The target is the excreted virulence factor EspC (type VII ESX, diderm) from Streptoalloteichus.

Target sequence: MSGFEMSPEHLGRAIGDIDSAVARLEEAQRTLDGAKGDPSAFGVSDEGAALGGKWNTVVEARQREVAEEIAALRDLQVGLDDALREYEAAERENRAAADAVSGGAR

Starting binder: MKKILKKLKKRYEKASKDYKKIKDFYKEIKSFNPDEISESYIELLESSLETLKHYKKFLKDLIYLAEKELEKEKKKKKKKKQ

Predicted complex (target, then binder):
């Protein structure tokens, strides 16, 4: 078997692997859902209060990022699936044309 | 495939920026005062960095596959031109 002609096979595996990547992100999403902290979690000093505020900002940004990452992977999955179907259709047309030229003696 | 590659590279670049922001904040928190910070907060940031690292690697692997496919398309065009 040649590794040089594995693009459609790799594409199919990549499509399947997207489900696993999404599941990992969904787990991260659940972990983040309760992650906003008590304002005093970093102490009562000025520096601690600033970190507490920044913490909530970072958590909120990460929640938004995870949702966007999931959506991007789902959109990509559709696009890759469409590309695979187009490739397979082109191969069937090429095979049919070759059969017609050879006379289809069977 | 050009469209898919462009989207992948854009997402990889954004994920890299997101990773840097969280990494910088992680370093800031670690340098502040470890006795005042719950270990669960540190673990959340470490988990977030690991999740982003995994996502970035997945995108990078897909970028590699897409680039290999485009190279094959370019070679077919050159052969047809000759």
């Amino acid at each position: 078997m040649s590794g040089f002609e594995m693009s459609p096979e790799h594409l199919g595996r990549a499509i399947g692997d997207i489900d696993s990547a999404v599941a990992r992100l969904e787990e991260a999403q659940r972990t983040l859902d309760g992650a906003k902290g008590d304002p005093s979690a970093f102490g009562v000093s000025d520096e601690g209060a600033a970190l507490g505020g920044k913490w909530n900002t970072v958590v909120e940004a990460r929640q938004r990022e995870v949702a966007e990452e999931i959506a991007a992977l789902r959109d990509l999955q559709v696009g890759l699936d469409d590309a695979l179907r187009e490739y397979e259709a082109a191969e069937r047309e090429n095979r049919a044309a070759a059969d017609a030229v050879s006379g289809g003696a069977r | 495939m050009k469209k898919i590659l462009k989207k992948l590279k854009k997402r990889y670049e954004k994920a890299s920026k997101d990773y840097k922001k969280i990494k910088d904040f992680y370093k800031e928190i670690k340098s502040f005062n470890p006795d005042e910070i719950s270990e669960s907060y540190i673990e959340l940031l470490e988990s977030s960095l690991e999740t982003l690292k995994h996502y970035k690697k997945f995108l990078k692997d897909l970028i590699y596959l897409a680039e290999k496919e485009l190279e094959k398309e370019k070679k077919k065009k050159k052969k047809k031109k000759q």

All structures here are computed, and every gain or loss in binding reflects a model's prediction, not a measurement.

Problem: Binder I4 lies against target L80, and binder I37, in the loop between the helices, against target F42. Would I4T+I37A tighten or loosen the grip?

Solution: Neither, the model predicts, so the starting design stays. T4 only grazes target L76, A37 has no lasting contact, and the salt bridge from binder K7 to target D75 disappears. These contacts seem dispensable.

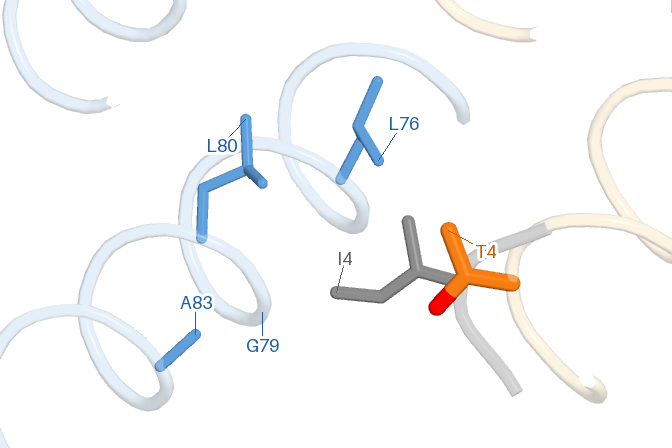
I4T near target L76, G79, L80 and A83, with the old side chain gray, the new one orange and target residues blue. Only one of the repeated predictions is pictured each time, with dashes for its possible hydrogen bonds; only those that persist from model to model count as bonds in the text.

Problem: Binder Y41 nestles against target A41, F42 and W55, while binder K68 has no stable partner. Would binding be better or worse after Y41I+K68L?

Solution: Worse, by prediction. I41 keeps the same partners and L68 finds none, but binder I29 loses target W55 and binder F32 loses target F42. The ring at 41 may organize this hydrophobic cluster, though neither change is tried alone.

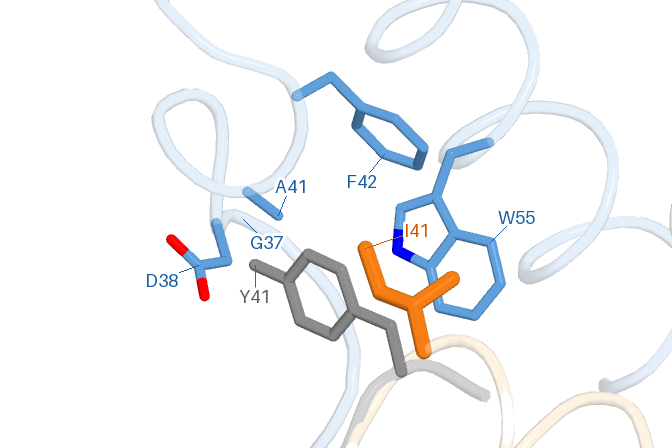
Y41I with target A41, F42 and W55.

Problem: Binder H54 rests on target R24, and binder E69 has no regular contact. Does H54F+E69A at least match the best design so far?

Solution: Yes, it is predicted to surpass it, and both changes are carried forward. F54 covers target A21 as well as R24, A69 brushes target M6, and binder I4 gains target G79. A greasier ring plausibly suits alanine and arginine's hydrocarbon stem, but removing the charge at 69 could also contribute.

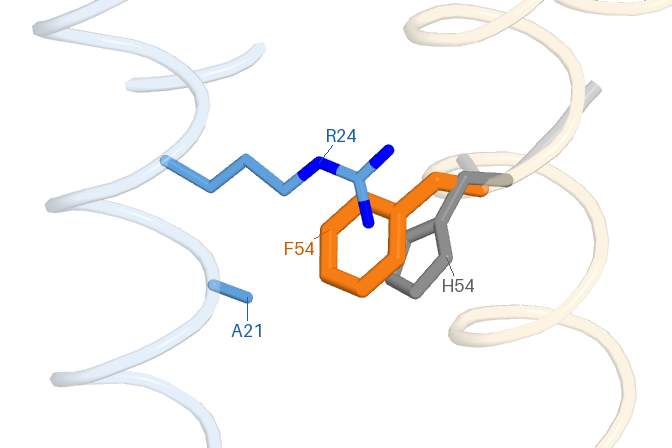
H54F with target A21 and R24.

Problem: Binder E36, in the loop, just skims target A41 and F42. Would E36D strengthen or weaken the hold?

Solution: Probably neither, in the model, and the change is not kept. D36 skims the same pair with the same charge, so its shorter reach seems unimportant.

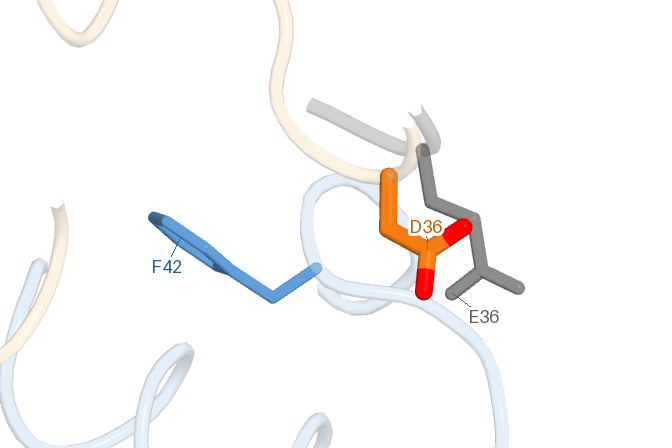
E36D beside target F42.

Problem: Binder F58 sits against target D17, I18, A21 and L73, and binder A69 lightly touches target M6. Would F58Y+A69I bind better or worse?

Solution: Predicted binding is similar, so neither is adopted. Y58 adds hydrogen bonds to the backbone of target A14 and I18, I69 meets target P8 and Y87, and binder Y64 reaches target M6. These extra contacts bring no clear benefit, perhaps because burying a hydroxyl costs it its water partners.

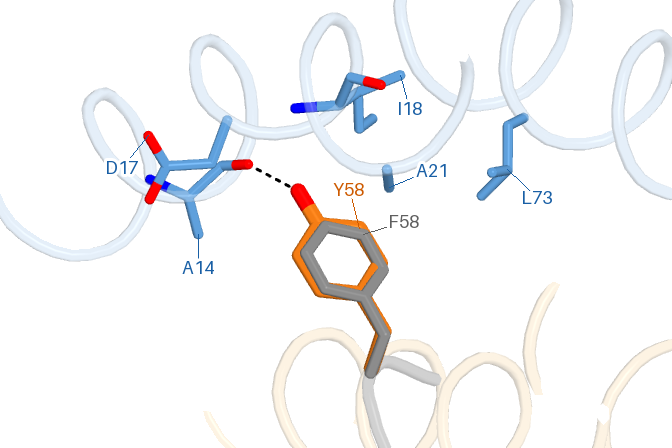
F58Y among target A14, D17, I18, A21 and L73.

Problem: Binder E28 touches target L51 and forms a salt bridge with target K54; binder L45 leans on target W55. Does E28F+L45I hold its own against the best design so far?

Solution: No, its predicted binding falls short. F28 keeps target L51 but cannot form the salt bridge, and I45 still touches target W55. The lost charge pair, the bulky ring or isoleucine's branching near the backbone could each be responsible.

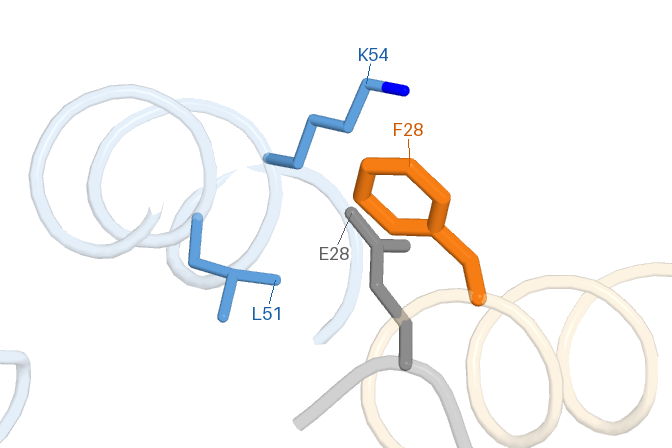
E28F with target L51 and K54.

Problem: Binder L52 lies along target R62, and binder F58 meets target D17, I18, A21 and L73. Would L52S+F58H tighten or loosen the grip?

Solution: Likely neither, as modelled, and the pair is set aside. S52 scarcely reaches target R62, and H58 retains only target A21. Binder M1 and L62 pick up target L11 and I18 respectively, which may compensate.

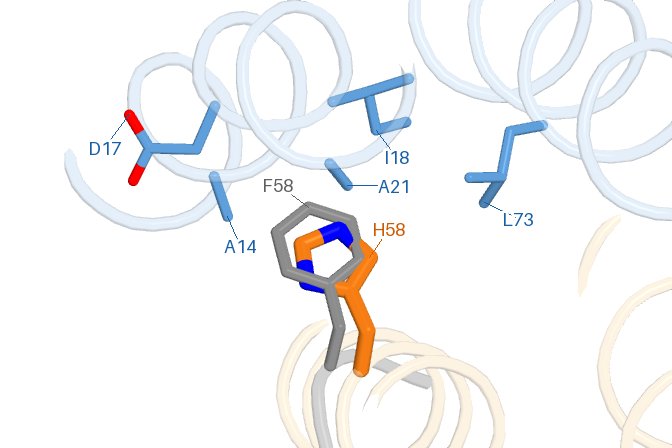
F58H with target A14, D17, I18, A21 and L73.

Problem: Binder F25 presses against target K54, W55 and V58, while binder E50 grazes target R24. Is binding better or worse after F25Y+E50D?

Solution: It is expected to be similar, so the best design so far stands. Y25 keeps those partners and hydrogen-bonds to the backbone of target L51 and W55; D50 still grazes target R24. The ring, common to both residues at 25, probably matters more than the hydroxyl.

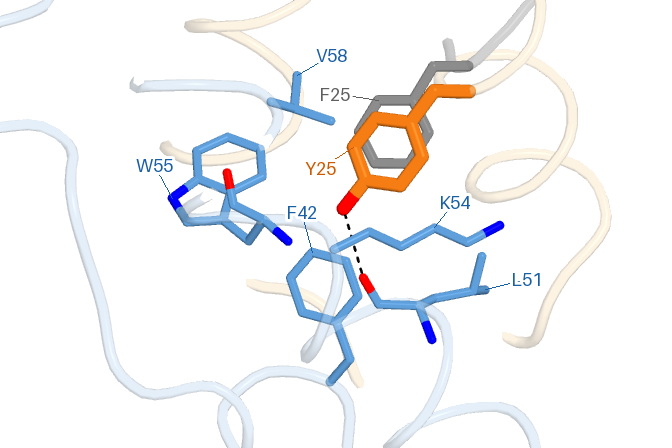
F25Y among target L51, K54, W55 and V58.

Problem: Binder L8, in the first helix, contacts target L76, and binder F54 covers target A21 and R24. Is L8P+F54L at least as good as the best design so far?

Solution: No, it is predicted to fall far short. P8 loses its contact and L54 hardly touches target R24. Binder I4 also lets go of target G79 and L80, and binder T51 of target A28. Proline may distort the helix here while leucine covers less than the ring did; their shares cannot be separated.

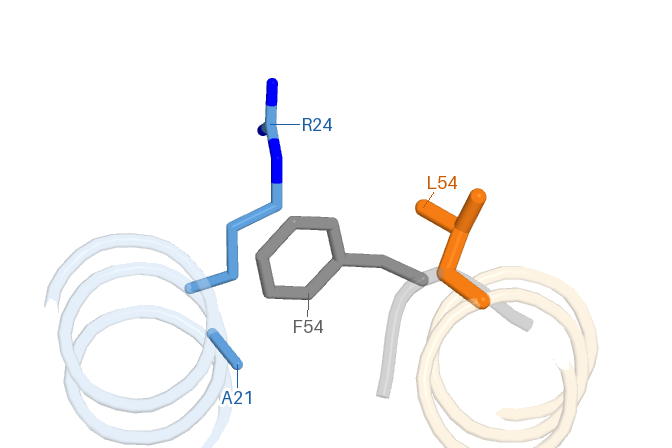
F54L with target A21 and R24.

Problem: Binder K72, on the second helix, makes glancing contact with target M6 and Y87. Would K72Y firm up or relax the hold?

Solution: Firm it up, the model predicts, and K72Y is carried forward. Y72 settles against target M6 and Y87 and hydrogen-bonds to target E91. A broad ring probably suits methionine and tyrosine better than a flexible, charged lysine does.

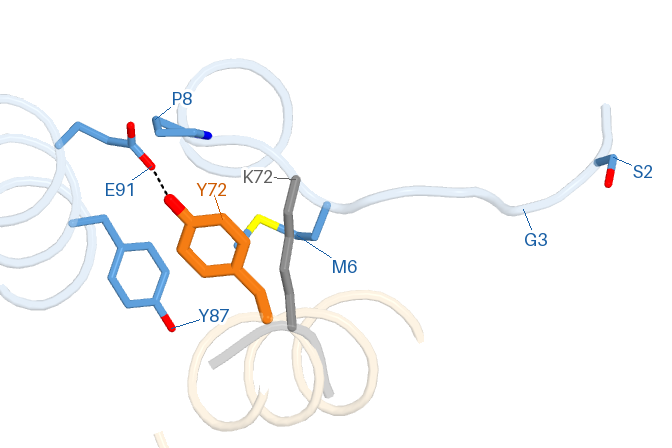
K72Y with target M6, Y87 and E91.

Problem: Binder D18, in the first helix, touches target E65 and sits near the negative charges of both target E65 and E69. Would D18P bind better or worse?

Solution: Neither, by prediction, and D18 stays. P18 still touches target E65. Binder L62 and L65 gain target I18 and F4 respectively, while binder T51 loses target A28. Relief from repulsion might offset proline's strain on the helix.

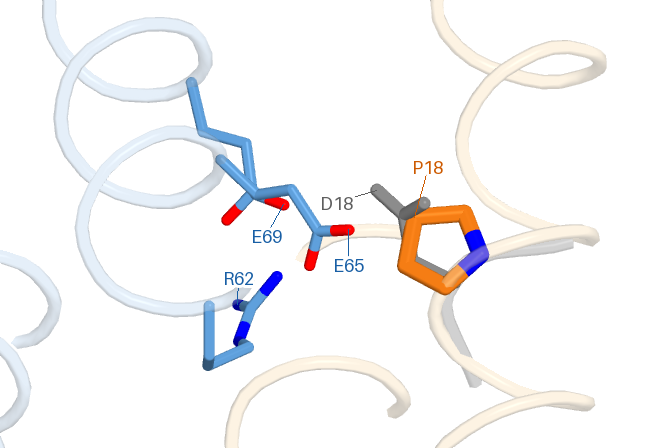
D18P near target R62, E65 and E69.

Problem: Binder E28 lies against target L51 and pairs with the charge of target K54. Does E28M keep up with the best design so far?

Solution: Yes, it matches it in the prediction, without replacing it. M28 rests on target K54, and binder L65 gains target F4. The salt bridge appears expendable, so its loss alone is an unlikely explanation for E28F+L45I.

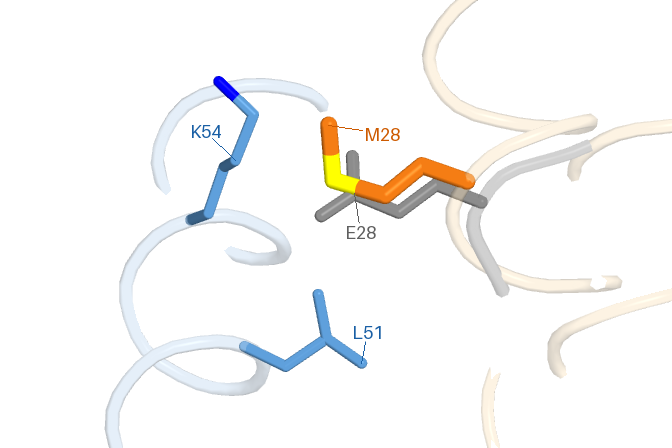
E28M with target L51 and K54.

Problem: Binder Y41 contacts target A41, F42 and W55, and binder F54 contacts target A21 and R24. Would Y41F+F54V tighten or loosen the grip?

Solution: Loosen it, according to the model. F41 keeps its partners, but V54 misses target A21. Binder I37 and T51 lose target F42 and A28 respectively, although binder L65 gains target M6. Valine may be too small, or the hydroxyl at 41 may matter.

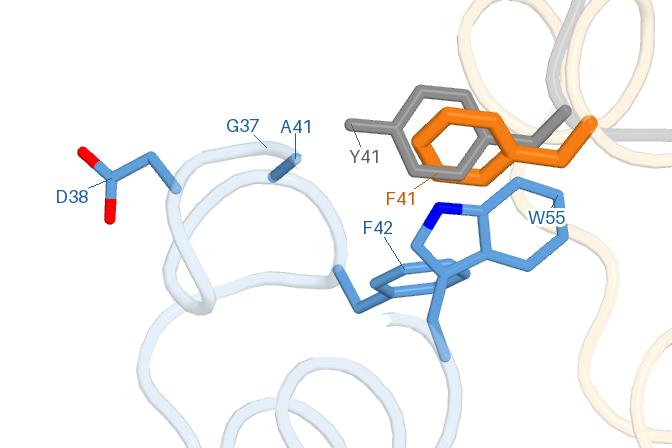
Y41F with target A41, F42 and W55.

Problem: Binder R11 rests on target A72, and binder D18 faces the acidic target E65 and E69. Would binding improve or suffer with R11H+D18H?

Solution: Neither is predicted, and the pair is dropped. H11 touches target A72 and L76, H18 hydrogen-bonds to target E65, and binder K75 forms a salt bridge with target E5. Again, removing the acid at 18 brings no evident gain, suggesting the repulsion is mild.

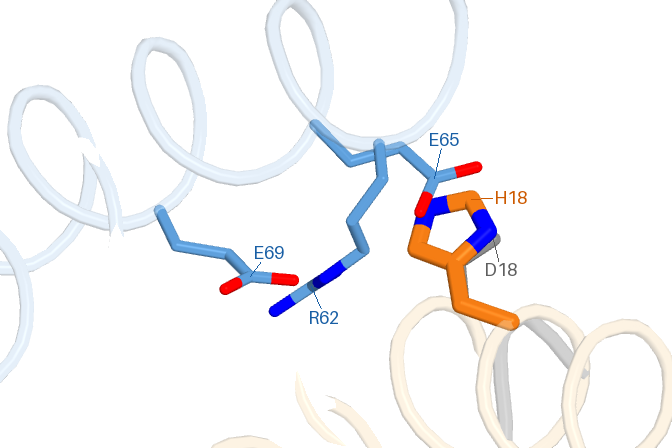
D18H with target R62, E65 and E69.

Problem: Binder Y55 lies against target L25, E69 and L73. Does Y55F measure up to the best design so far?

Solution: Yes, with a predicted tie, so Y55 remains. F55 keeps all three partners, and binder Y41 gains a hydrogen bond to the backbone of target D38. The hydroxyl at 55 looks optional.

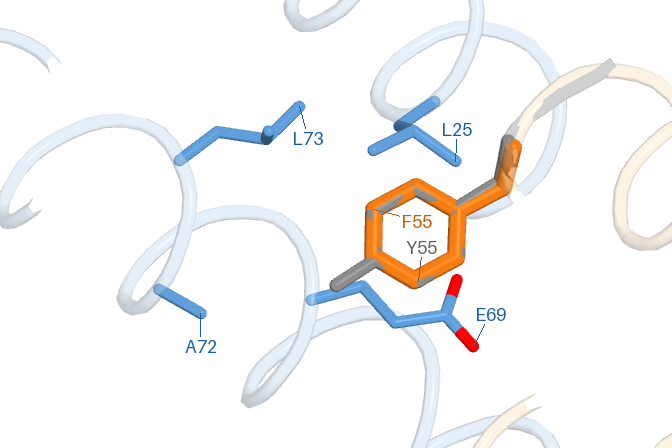
Y55F with target L25, E69 and L73.

Problem: Binder K68 now lies across target F4 and M6. Would K68R strengthen or weaken the hold?

Solution: Likely neither, as computed, and it is not adopted. R68 keeps both partners, and binder L65 adds target F4. Either residue can presumably lay its long stem on this nonpolar patch.

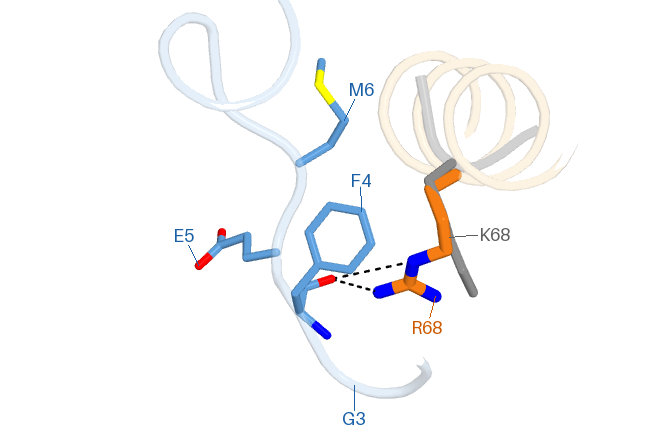
K68R beside target F4 and M6.

Problem: Binder I22 touches target R62, and binder Y64 touches target F4. Would I22V+Y64K bind better or worse?

Solution: About the same, the model suggests, so neither is kept. V22 still reaches target R62, but K64 has no lasting partner. Binder L65 loses target H10, and binder Y72 loses its hydrogen bond to target E91, hinting that Y72 helps mainly through its ring.

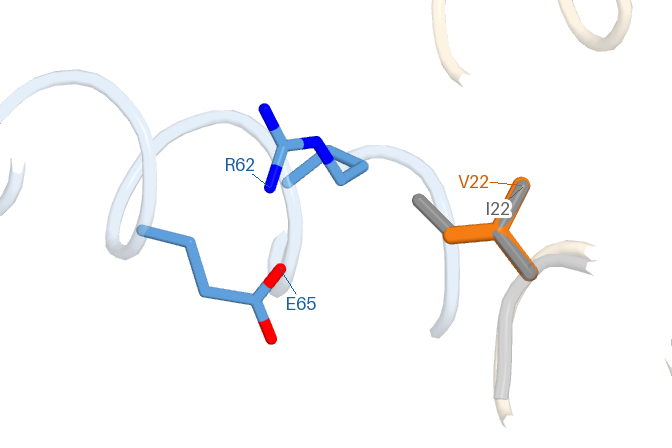
I22V near target R62 and E65.

Problem: Binder F25 meets target K54, W55 and V58, and binder L45 also meets target W55. Does F25R+L45I at least equal the best design so far?

Solution: No, predicted binding is far worse. Neither new residue holds a contact, the binder shifts position, and binder I37, T51 and L52 lose their target partners. A positive charge probably fits poorly on a hydrophobic patch beside a lysine, though L45I, present in an earlier setback too, may share the blame.

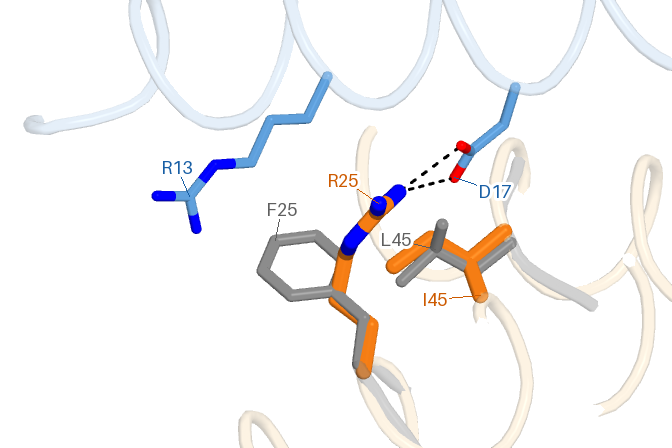
F25R+L45I near target R13 and D17, with the old binder laid onto the new pose.

Problem: Binder I4 contacts target G79 and L80, and binder I29 contacts target F42 and W55. Would I4L+I29V tighten or loosen the grip?

Solution: Neither, in the prediction, and both are left out. L4 adds target L76, while V29 loses target W55. Binder L65 gains target F4, and the salt bridge from binder K76 to target E91 breaks. Modest hydrophobic swaps seem tolerated here.

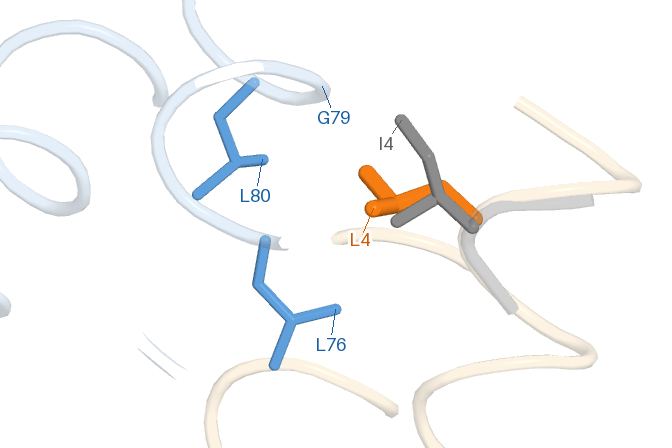
I4L with target L76, G79 and L80.

The best design overall carries H54F+E69A+K72Y and is predicted to bind better than the start.

Final binder: MKKILKKLKKRYEKASKDYKKIKDFYKEIKSFNPDEISESYIELLESSLETLKFYKKFLKDLIYLAEKALEYEKKKKKKKKQ

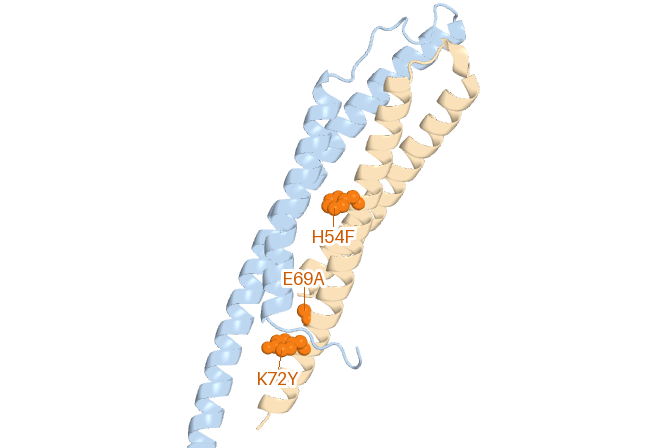
The final complex, with the target pale blue, the binder pale orange and side chains that differ from the start as orange spheres.

The predictions favor broad hydrophobic coverage from both binder helices. Around target F42, W55 and V58, they favor phenylalanine or tyrosine at binder 25, tyrosine at 41 and leucine at 45, although the evidence comes from paired changes. Phenylalanine at binder 54 suits target A21 and R24, with alanine at binder 69 as its companion gain. The clearest single improvement is tyrosine at binder 72, against target M6 and Y87.

Extra hydrogen bonds, individual salt bridges and removal of the acid at binder 18 make little predicted difference. The changes to avoid, each seen only in combination, are arginine at binder 25, proline at 8, isoleucine at 45, and smaller side chains at 41 or 54, with phenylalanine at 28 also suspect.